Reviewing a helical minibinder against a phage tail assembly protein

The problem at this site was one of mixed chemistry. The target, a phage tail assembly protein from an unclassified Methylocystis (possibly one domain of it), offered a greasy patch formed by helices and strands. Polar strand residues ran beside that patch, and loops rich in acidic side chains flanked it. A binder had to bury nonpolar surface on the patch while also satisfying the polar and charged groups around it. The starting point was a 78-residue minibinder that met the site with two helices. Structures and binding effects alike are computed, not measured: each call rests on how a structure prediction model scored the interface.

Target sequence: MTTTPATSKTVPLSRPLQTHKGPLKEIVLNEPTLRAFRQYGEPFKVISTKEGQSIEHDNRALAQFAAHMSGHDEIVLDDLPAKDWYAVRAAVVEMLLGVAGENPFEI

Starting binder sequence: SERVREILALMAESRRNGRRAHREYIRLIESGASPREIRRAKARVENYKKTYAVLRLFLMLAEIAAAEEAERRGGHHQ

Predicted starting complex, target first:
Amino acid sequence: MTTTPATSKTVPLSRPLQTHKGPLKEIVLNEPTLRAFRQYGEPFKVISTKEGQSIEHDNRALAQFAAHMSGHDEIVLDDLPAKDWYAVRAAVVEMLLGVAGENPFEI
Amino acid sequence: SERVREILALMAESRRNGRRAHREYIRLIESGASPREIRRAKARVENYKKTYAVLRLFLMLAEIAAAEEAERRGGHHQ
């Protein structure tokens, strides 16, 4: 096993998001499961060229991960203001990558 | 697995590129470069850190898939 209690991340919203269960002032994200990766695919693509490497985000897949991790329907999250979506997306990315604080490039 | 090996090669390349970017960032700080240039160099380092983290995620997923394939194939025991 086994996991200890999952780490969650709370993203405060700039204004309440209306849902059928009432207004949300925040989005709580729980750890994703392997099922999400199998169902929605990989939400990143590494682009390698002679100039170097970069990351392309798949925003559609990241929105599906956000819905999965928060327990809200995608339709509900589609109403987020852009700045709130960017905050939620950043939190999703941080949780998916799980490497806060690591610097593999220090000598 | 071939996929695992491919990802490991990409990670090695990413680490080399990231180390180069990190050294340039440090050099700019030590030489007293402008804050704008230092911020740009730091952003490049952060982009390589993200790239490396994505490759580690891909490696984890590829290793899970390889282990599952080996279990189906060999199955046994024990």

In the starting model, the binder's second helix did most of the work. Its Val54 and Leu57 lay against the target's Phe44, with Val54 also reaching Ile55 and Leu97, and Leu57 reaching Phe37. Thr51 met the target's Gln53 and Ile55, while Phe58 covered Glu42 and Phe44. On the binder's first helix, Arg19 and His22 rested on the target's Phe105. Salt bridges joined binder Arg3 to target Glu42 and binder Glu68 to target Arg38. This design was the first reference.

The outcome of R23A was no real change in predicted binding to the target. Arg23, on the binder's first helix, had no steady contact with the target, and neither did Ala23. The binder's Ile64 picked up a contact with the target's Leu34, but without a visible benefit. Removing a long, charged side chain probably cost little because it was not engaged. The reference stayed as it was.

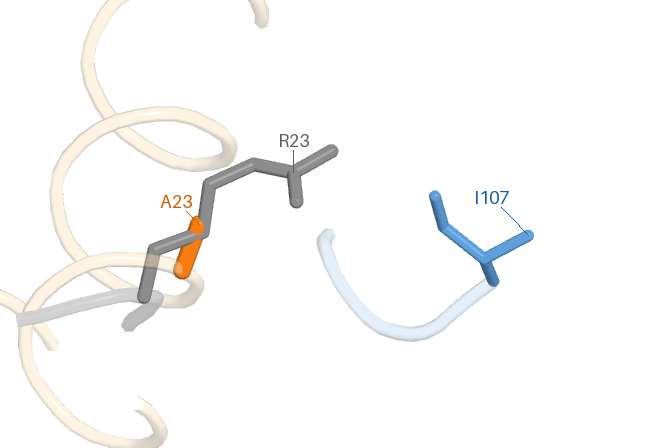
Close-up of R23A, with the old side chain in gray, the new one in orange and the target's Ile107 in blue. Dashes in these pictures mark polar contacts in a single prediction; only those that persist from model to model count as bonds in the text.

Introducing R23L+L55I gave no shift in predicted binding. Leu23 was as idle as Arg23. On the second helix, Leu55 had lain against the target's Val46, whereas Ile55 touched Val46 and Gln53 only loosely. Binder Tyr52 gained contact with target Phe105, and binder Phe58 lost Phe44. Leucine and isoleucine are equally greasy and similar in size, which may be why so little changed. The reference was kept.

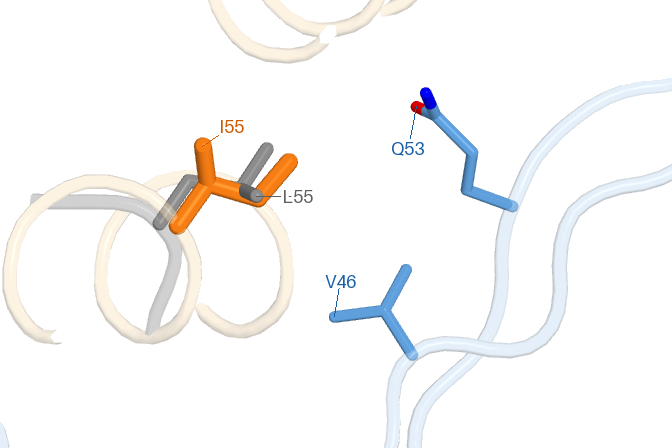
Close-up of L55I beside the target's Val46 and Gln53.

The S14Y mutant was scored against the reference, and its predicted binding was judged worse. Ser14, on the first helix, had made only light contact with the target's Gln53 and Phe105. The model could not place Tyr14 with confidence, so the contacts do not show what went wrong. A plausible inference is that a large aromatic ring was hard to accommodate where a small side chain had been. The substitution was dropped.

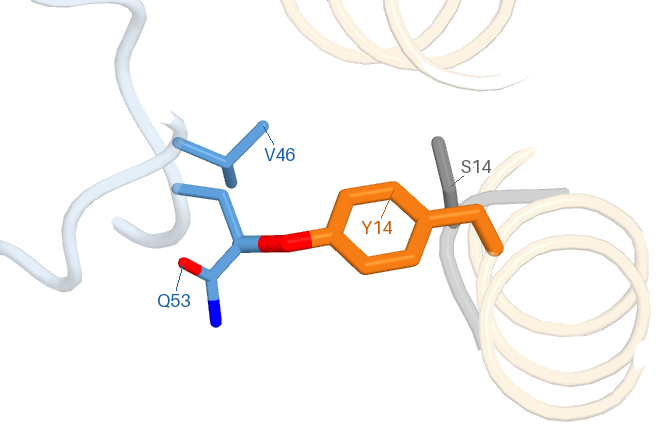
Close-up of S14Y beside the target's Val46 and Gln53.

Introducing S14N+F58L into the binder raised its predicted affinity for the target. Asn14 formed a hydrogen bond to the target's Gln53, which Ser14 had only grazed. Leu58 kept the contact with target Glu42 but gave up the one Phe58 had made with Phe44. Elsewhere, the backbone of binder Leu10 hydrogen-bonded to Gln53, and binder Glu13 hydrogen-bonded to the target's Ser48. Asparagine's polar amide plausibly suited the polar Gln53, but the two substitutions arrived together and their shares were not separated. Both were carried into the new reference.

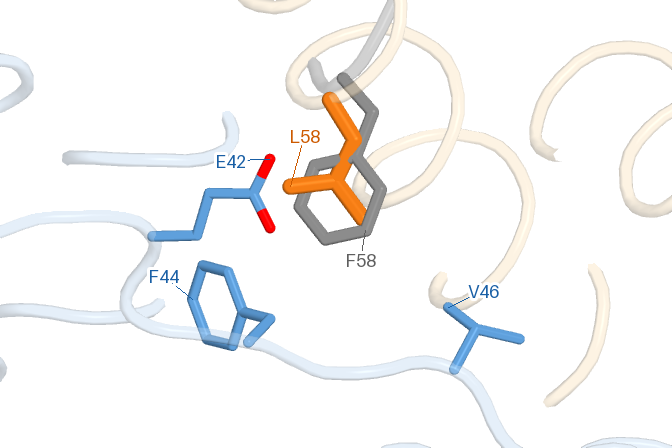
Close-up of F58L beside the target's Glu42, Phe44 and Val46.

N17L was scored next, and the verdict was a predicted gain. Asn17, on the first helix, had only brushed the target's Gly52. Leu17 settled against the target's Gln53 instead. The likely reason is that leucine offered more nonpolar surface to bury than asparagine did. As the only change in this mutant, N17L earned the gain by itself, and it joined the reference.

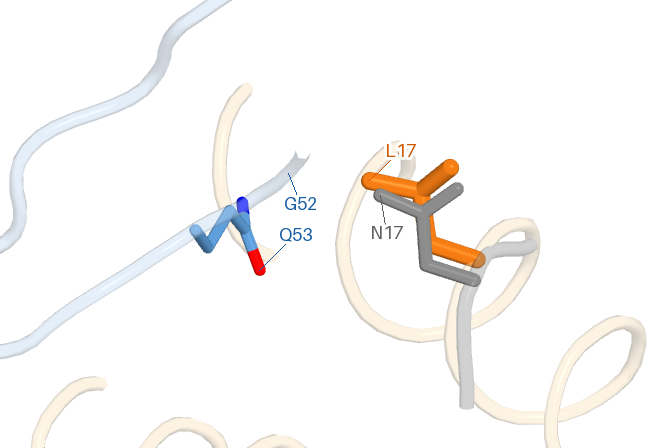
Close-up of N17L beside the target's Gly52 and Gln53.

The R15N+K50A double substitution strongly reduced predicted affinity for the target. Asn15, on the first helix, gained contact with the target's Phe105, which Arg15 had scarcely reached. On the second helix, Lys50 had lain along the target's Ile55 and Leu97, and Ala50 held no steady contact. The hydrogen bonds from binder Leu10, Glu13 and Asn14 were also lost, although Leu10 now rested on Gln53. Alanine is probably too short to replace the nonpolar length of the lysine chain, but the mutant does not show how much of the loss belonged to either substitution. Neither was kept.

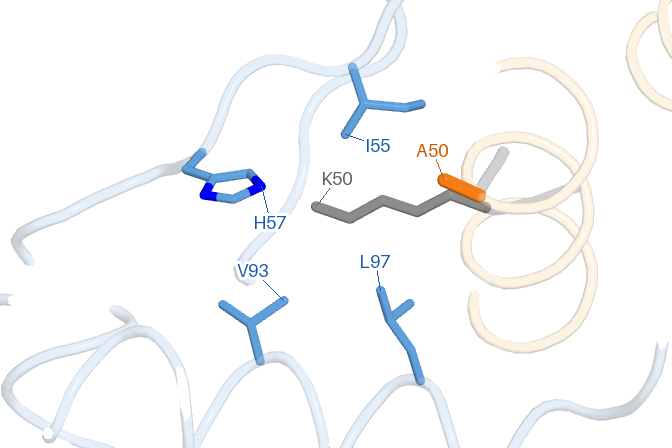
Close-up of K50A beside the target's Ile55, His57, Val93 and Leu97.

The outcome of N14Q+L17K was a large predicted loss of binding to the target. Asn14 had hydrogen-bonded to the target's Gln53, while Gln14 made only glancing contact with Gln53 and Phe105. Leu17 had rested on Gln53, and Lys17 reached nothing steadily. Hydrogen bonds from binder Leu10, Glu13 and Asn47 disappeared as well. Swapping a greasy side chain for a charged one probably hurt, and the longer amide did not reproduce asparagine's bond, but the two effects cannot be divided. The reference was unchanged.

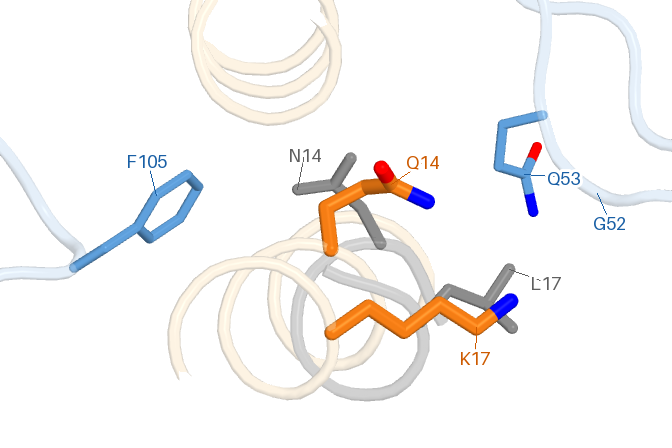
Close-up of N14Q and L17K beside the target's Gly52, Gln53 and Phe105.

Introducing T51V gave an improvement in predicted binding. Position 51 sits on the second helix, where Thr51 touched the target's Val46, Gln53 and Ile55. Val51 kept all three and added Ser54. Valine is close to threonine in size but lacks its hydroxyl, so a nonpolar side chain probably suited Val46 and Ile55 better. This was a single substitution, so the gain was its own, and it entered the reference.

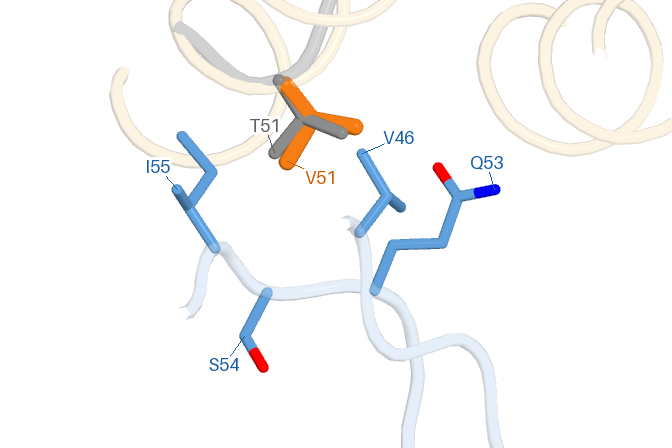
Close-up of T51V beside the target's Val46, Gln53, Ser54 and Ile55.

The N47H mutant was scored against the updated reference, and its predicted binding was judged equivalent. On the second helix, Asn47 used its side chain to hydrogen-bond to the backbone of the target's Gln53, and His47 did the same. Binder Lys50 gained contact with the target's Leu97, while Val51 lost Ser54. Both side chains are polar and preserved the bond, which probably explains the tie. The substitution was not carried forward.

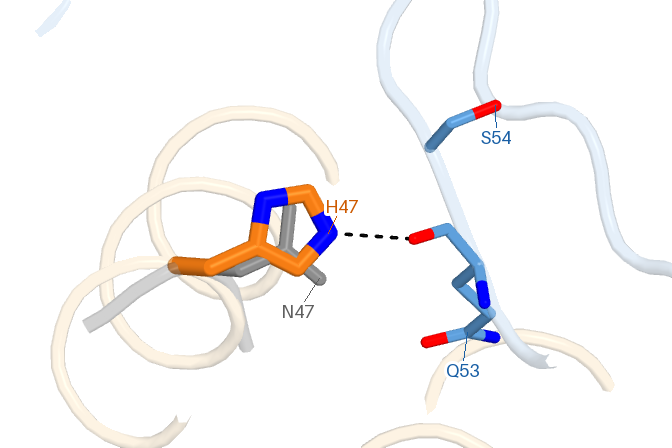
Close-up of N47H beside the target's Gln53 and Ser54.

Introducing L10Q+L57K into the binder lowered its predicted affinity for the target. On the first helix, Gln10 kept the backbone hydrogen bond to the target's Gln53 and added a side-chain bond to the backbone of Val46. Lys57, on the second, gave up Leu57's contacts with the target's Phe37, Phe44 and Leu97 in exchange for a hydrogen bond to the backbone of Leu96. Binder Ile64 also lost the target's Leu34. A charged side chain is a poor match for such greasy surroundings, so L57K is the likelier culprit, though the pair was not separated. The reference stood.

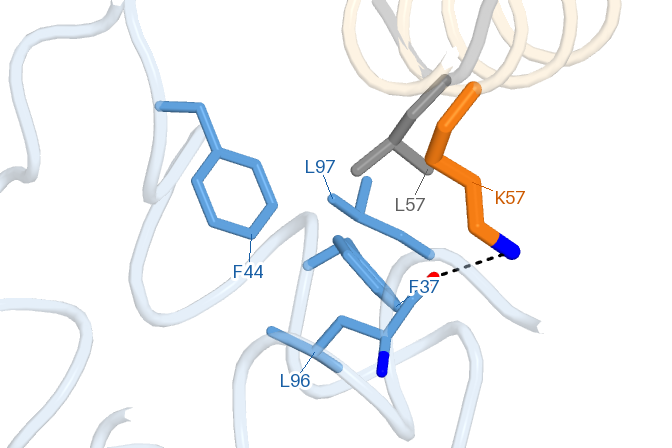
Close-up of L57K beside the target's Phe37, Phe44, Leu96 and Leu97.

L28A was scored, and the verdict was neutral in predicted binding. Leu28, toward the end of the first helix, had no steady contact with the target, and Ala28 had none either. The binder's His22 gained a hydrogen bond to the target's Asn103, yet this brought no visible advantage. Trimming a side chain that was not at the interface probably left little to lose. The reference stayed in place.

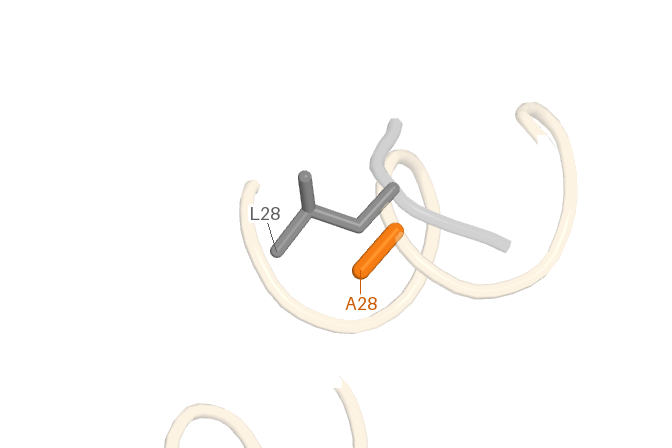
Close-up of L28A, with no target residue close enough to be drawn.

The R19H substitution was neutral with respect to predicted affinity for the target. On the first helix, Arg19 lay against the target's Phe105. His19 did too, while adding contact with Ile107 and a hydrogen bond to the backbone of Phe105. The extra contacts did not register as a gain, and nothing in the modelled interface explains why. Arg19 remained in the reference.

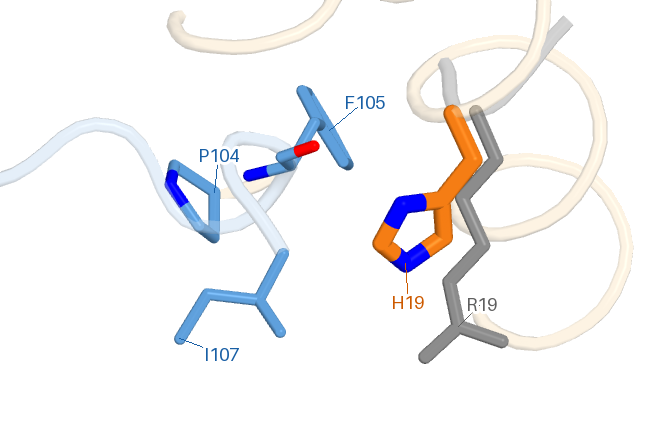
Close-up of R19H beside the target's Pro104, Phe105 and Ile107.

The outcome of Y25H was no real change in predicted binding to the target. Neither Tyr25 nor His25, both on the first helix, touched the target steadily. Binder His22 again gained a hydrogen bond to the target's Asn103, and again there was no benefit to see. With no direct role at the interface, the loss of the larger aromatic ring probably mattered little. The reference was retained.

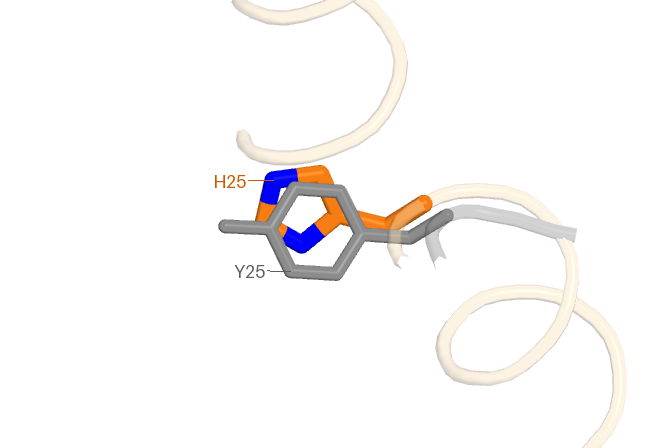
Close-up of Y25H, with no target residue close enough to be drawn.

Introducing N47H+Y52W gave no shift in predicted binding. His47 kept the hydrogen bond to the backbone of the target's Gln53. Farther along the second helix, Trp52 rested on the target's Pro104 just as Tyr52 had. Binder Val51 lost its contact with Ser54. One aromatic ring standing in for another probably preserved what mattered against the proline. Neither substitution was adopted.

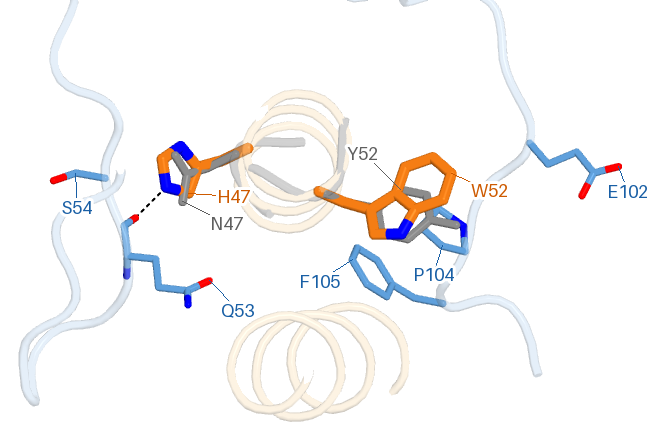
Close-up of Y52W and N47H beside the target's Gln53, Ser54, Glu102, Pro104 and Phe105.

The N14S mutant was scored against the reference, and its predicted binding was judged worse. Asn14 had both hydrogen-bonded to the target's Gln53 and rested on Phe105. Ser14 kept the hydrogen bond but lost Phe105, and binder Leu17 let go of the target's Gly52. Serine is smaller, so it probably covered too little of the surface. With nothing else changed, this mutant showed that asparagine was predicted to be worth having here. Asn14 stayed.

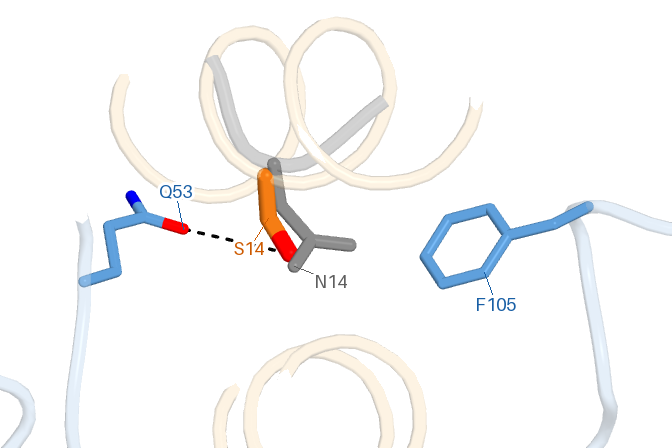
Close-up of N14S beside the target's Gln53 and Phe105.

Introducing V54I into the binder lowered its predicted affinity for the target. Val54, on the second helix, touched the target's Phe44, Val46, Ile55 and Leu97. Ile54 kept three of these but lost Val46, and binder Val51 lost Ser54. Isoleucine is just as greasy but larger, so the added bulk was probably not well accommodated. The reference kept its valine.

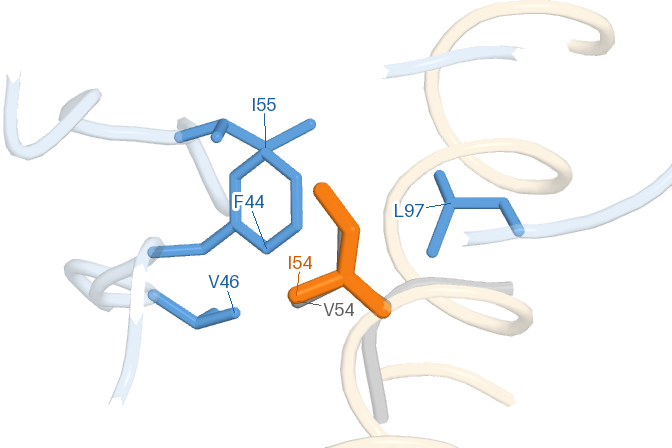
Close-up of V54I beside the target's Phe44, Val46, Ile55 and Leu97.

R19Q was scored, and the verdict was neutral in predicted binding. Gln19 rested on the target's Phe105, as Arg19 had. Since the contact survived without the positive charge, that charge was probably not essential here. The reference did not change.

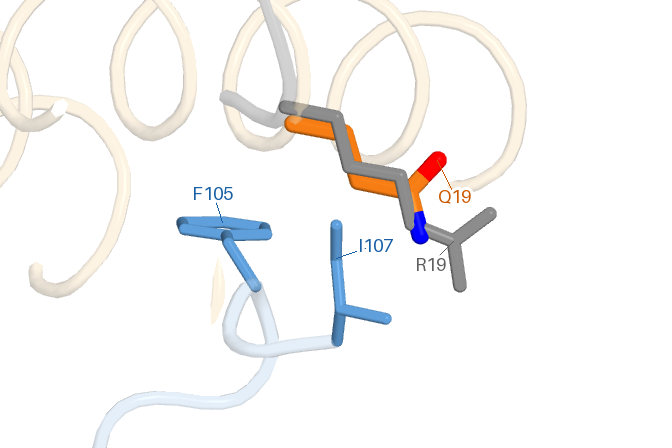
Close-up of R19Q beside the target's Phe105 and Ile107.

The L58T substitution was neutral with respect to predicted affinity for the target. Leu58, on the second helix, lay against the target's Glu42. Thr58 kept that contact and added a hydrogen bond to Glu42, while binder Leu61 also came into contact with Glu42. Threonine's polarity probably suited the acidic residue about as well as leucine's greasy surface did. Leu58 was retained.

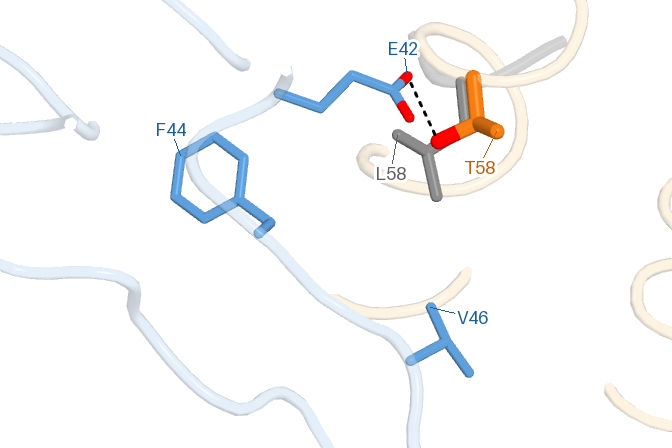
Close-up of L58T beside the target's Glu42, Phe44 and Val46.

The overall best was therefore the starting design carrying S14N, F58L, N17L and T51V. It was predicted to bind far better than the start, with a confidently modelled interface.

Final binder sequence: SERVREILALMAENRRLGRRAHREYIRLIESGASPREIRRAKARVENYKKVYAVLRLLLMLAEIAAAEEAERRGGHHQ

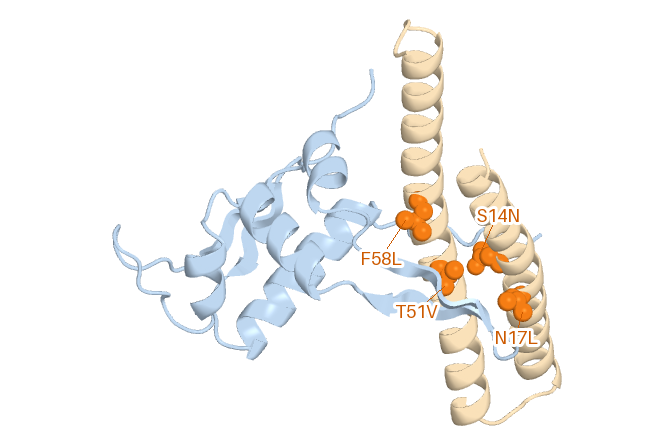
The whole final complex, with the target in pale blue, the binder in pale orange and the side chains that differ from the start as orange spheres.

For this target, the predictions favor a second binder helix that presents compact, nonpolar side chains to the greasy patch. Valine did best of the residues tried at positions 51 and 54: threonine was weaker at 51, and isoleucine was weaker at 54. Leu57 covers the target's Phe37, Phe44 and Leu97, and a lysine there is best avoided, although it was tested only alongside L10Q. Lys50 seems worth keeping for its reach over Ile55 and Leu97, with the caution that K50A was tested only together with R15N.

On the first helix, the target's Gln53 and its neighbors favor asparagine at position 14 and leucine at position 17. At 14, serine was predicted to be worse than asparagine, and tyrosine worse than serine. Glutamine at 14 and lysine at 17 fared badly as a pair, so both are poor bets, but neither has been judged alone.

Other positions leave more freedom. Position 47 needs a side chain that can hydrogen-bond to the backbone of Gln53, and asparagine or histidine is expected to serve. Position 19 accepts arginine, histidine or glutamine against Phe105, and position 52 seems to accept either tyrosine or tryptophan against Pro104. Position 58 tolerates leucine or threonine beside Glu42, while the separate value of replacing its original phenylalanine remains unknown. The salt bridges from Arg3 to the target's Glu42 and from Glu68 to the target's Arg38 are sensible to keep, though neither was tested. Changes at positions 23, 25 and 28, away from steady contact, offered no predicted gain. Nor did an added contact guarantee one, so a new hydrogen bond should not be taken as an improvement in itself.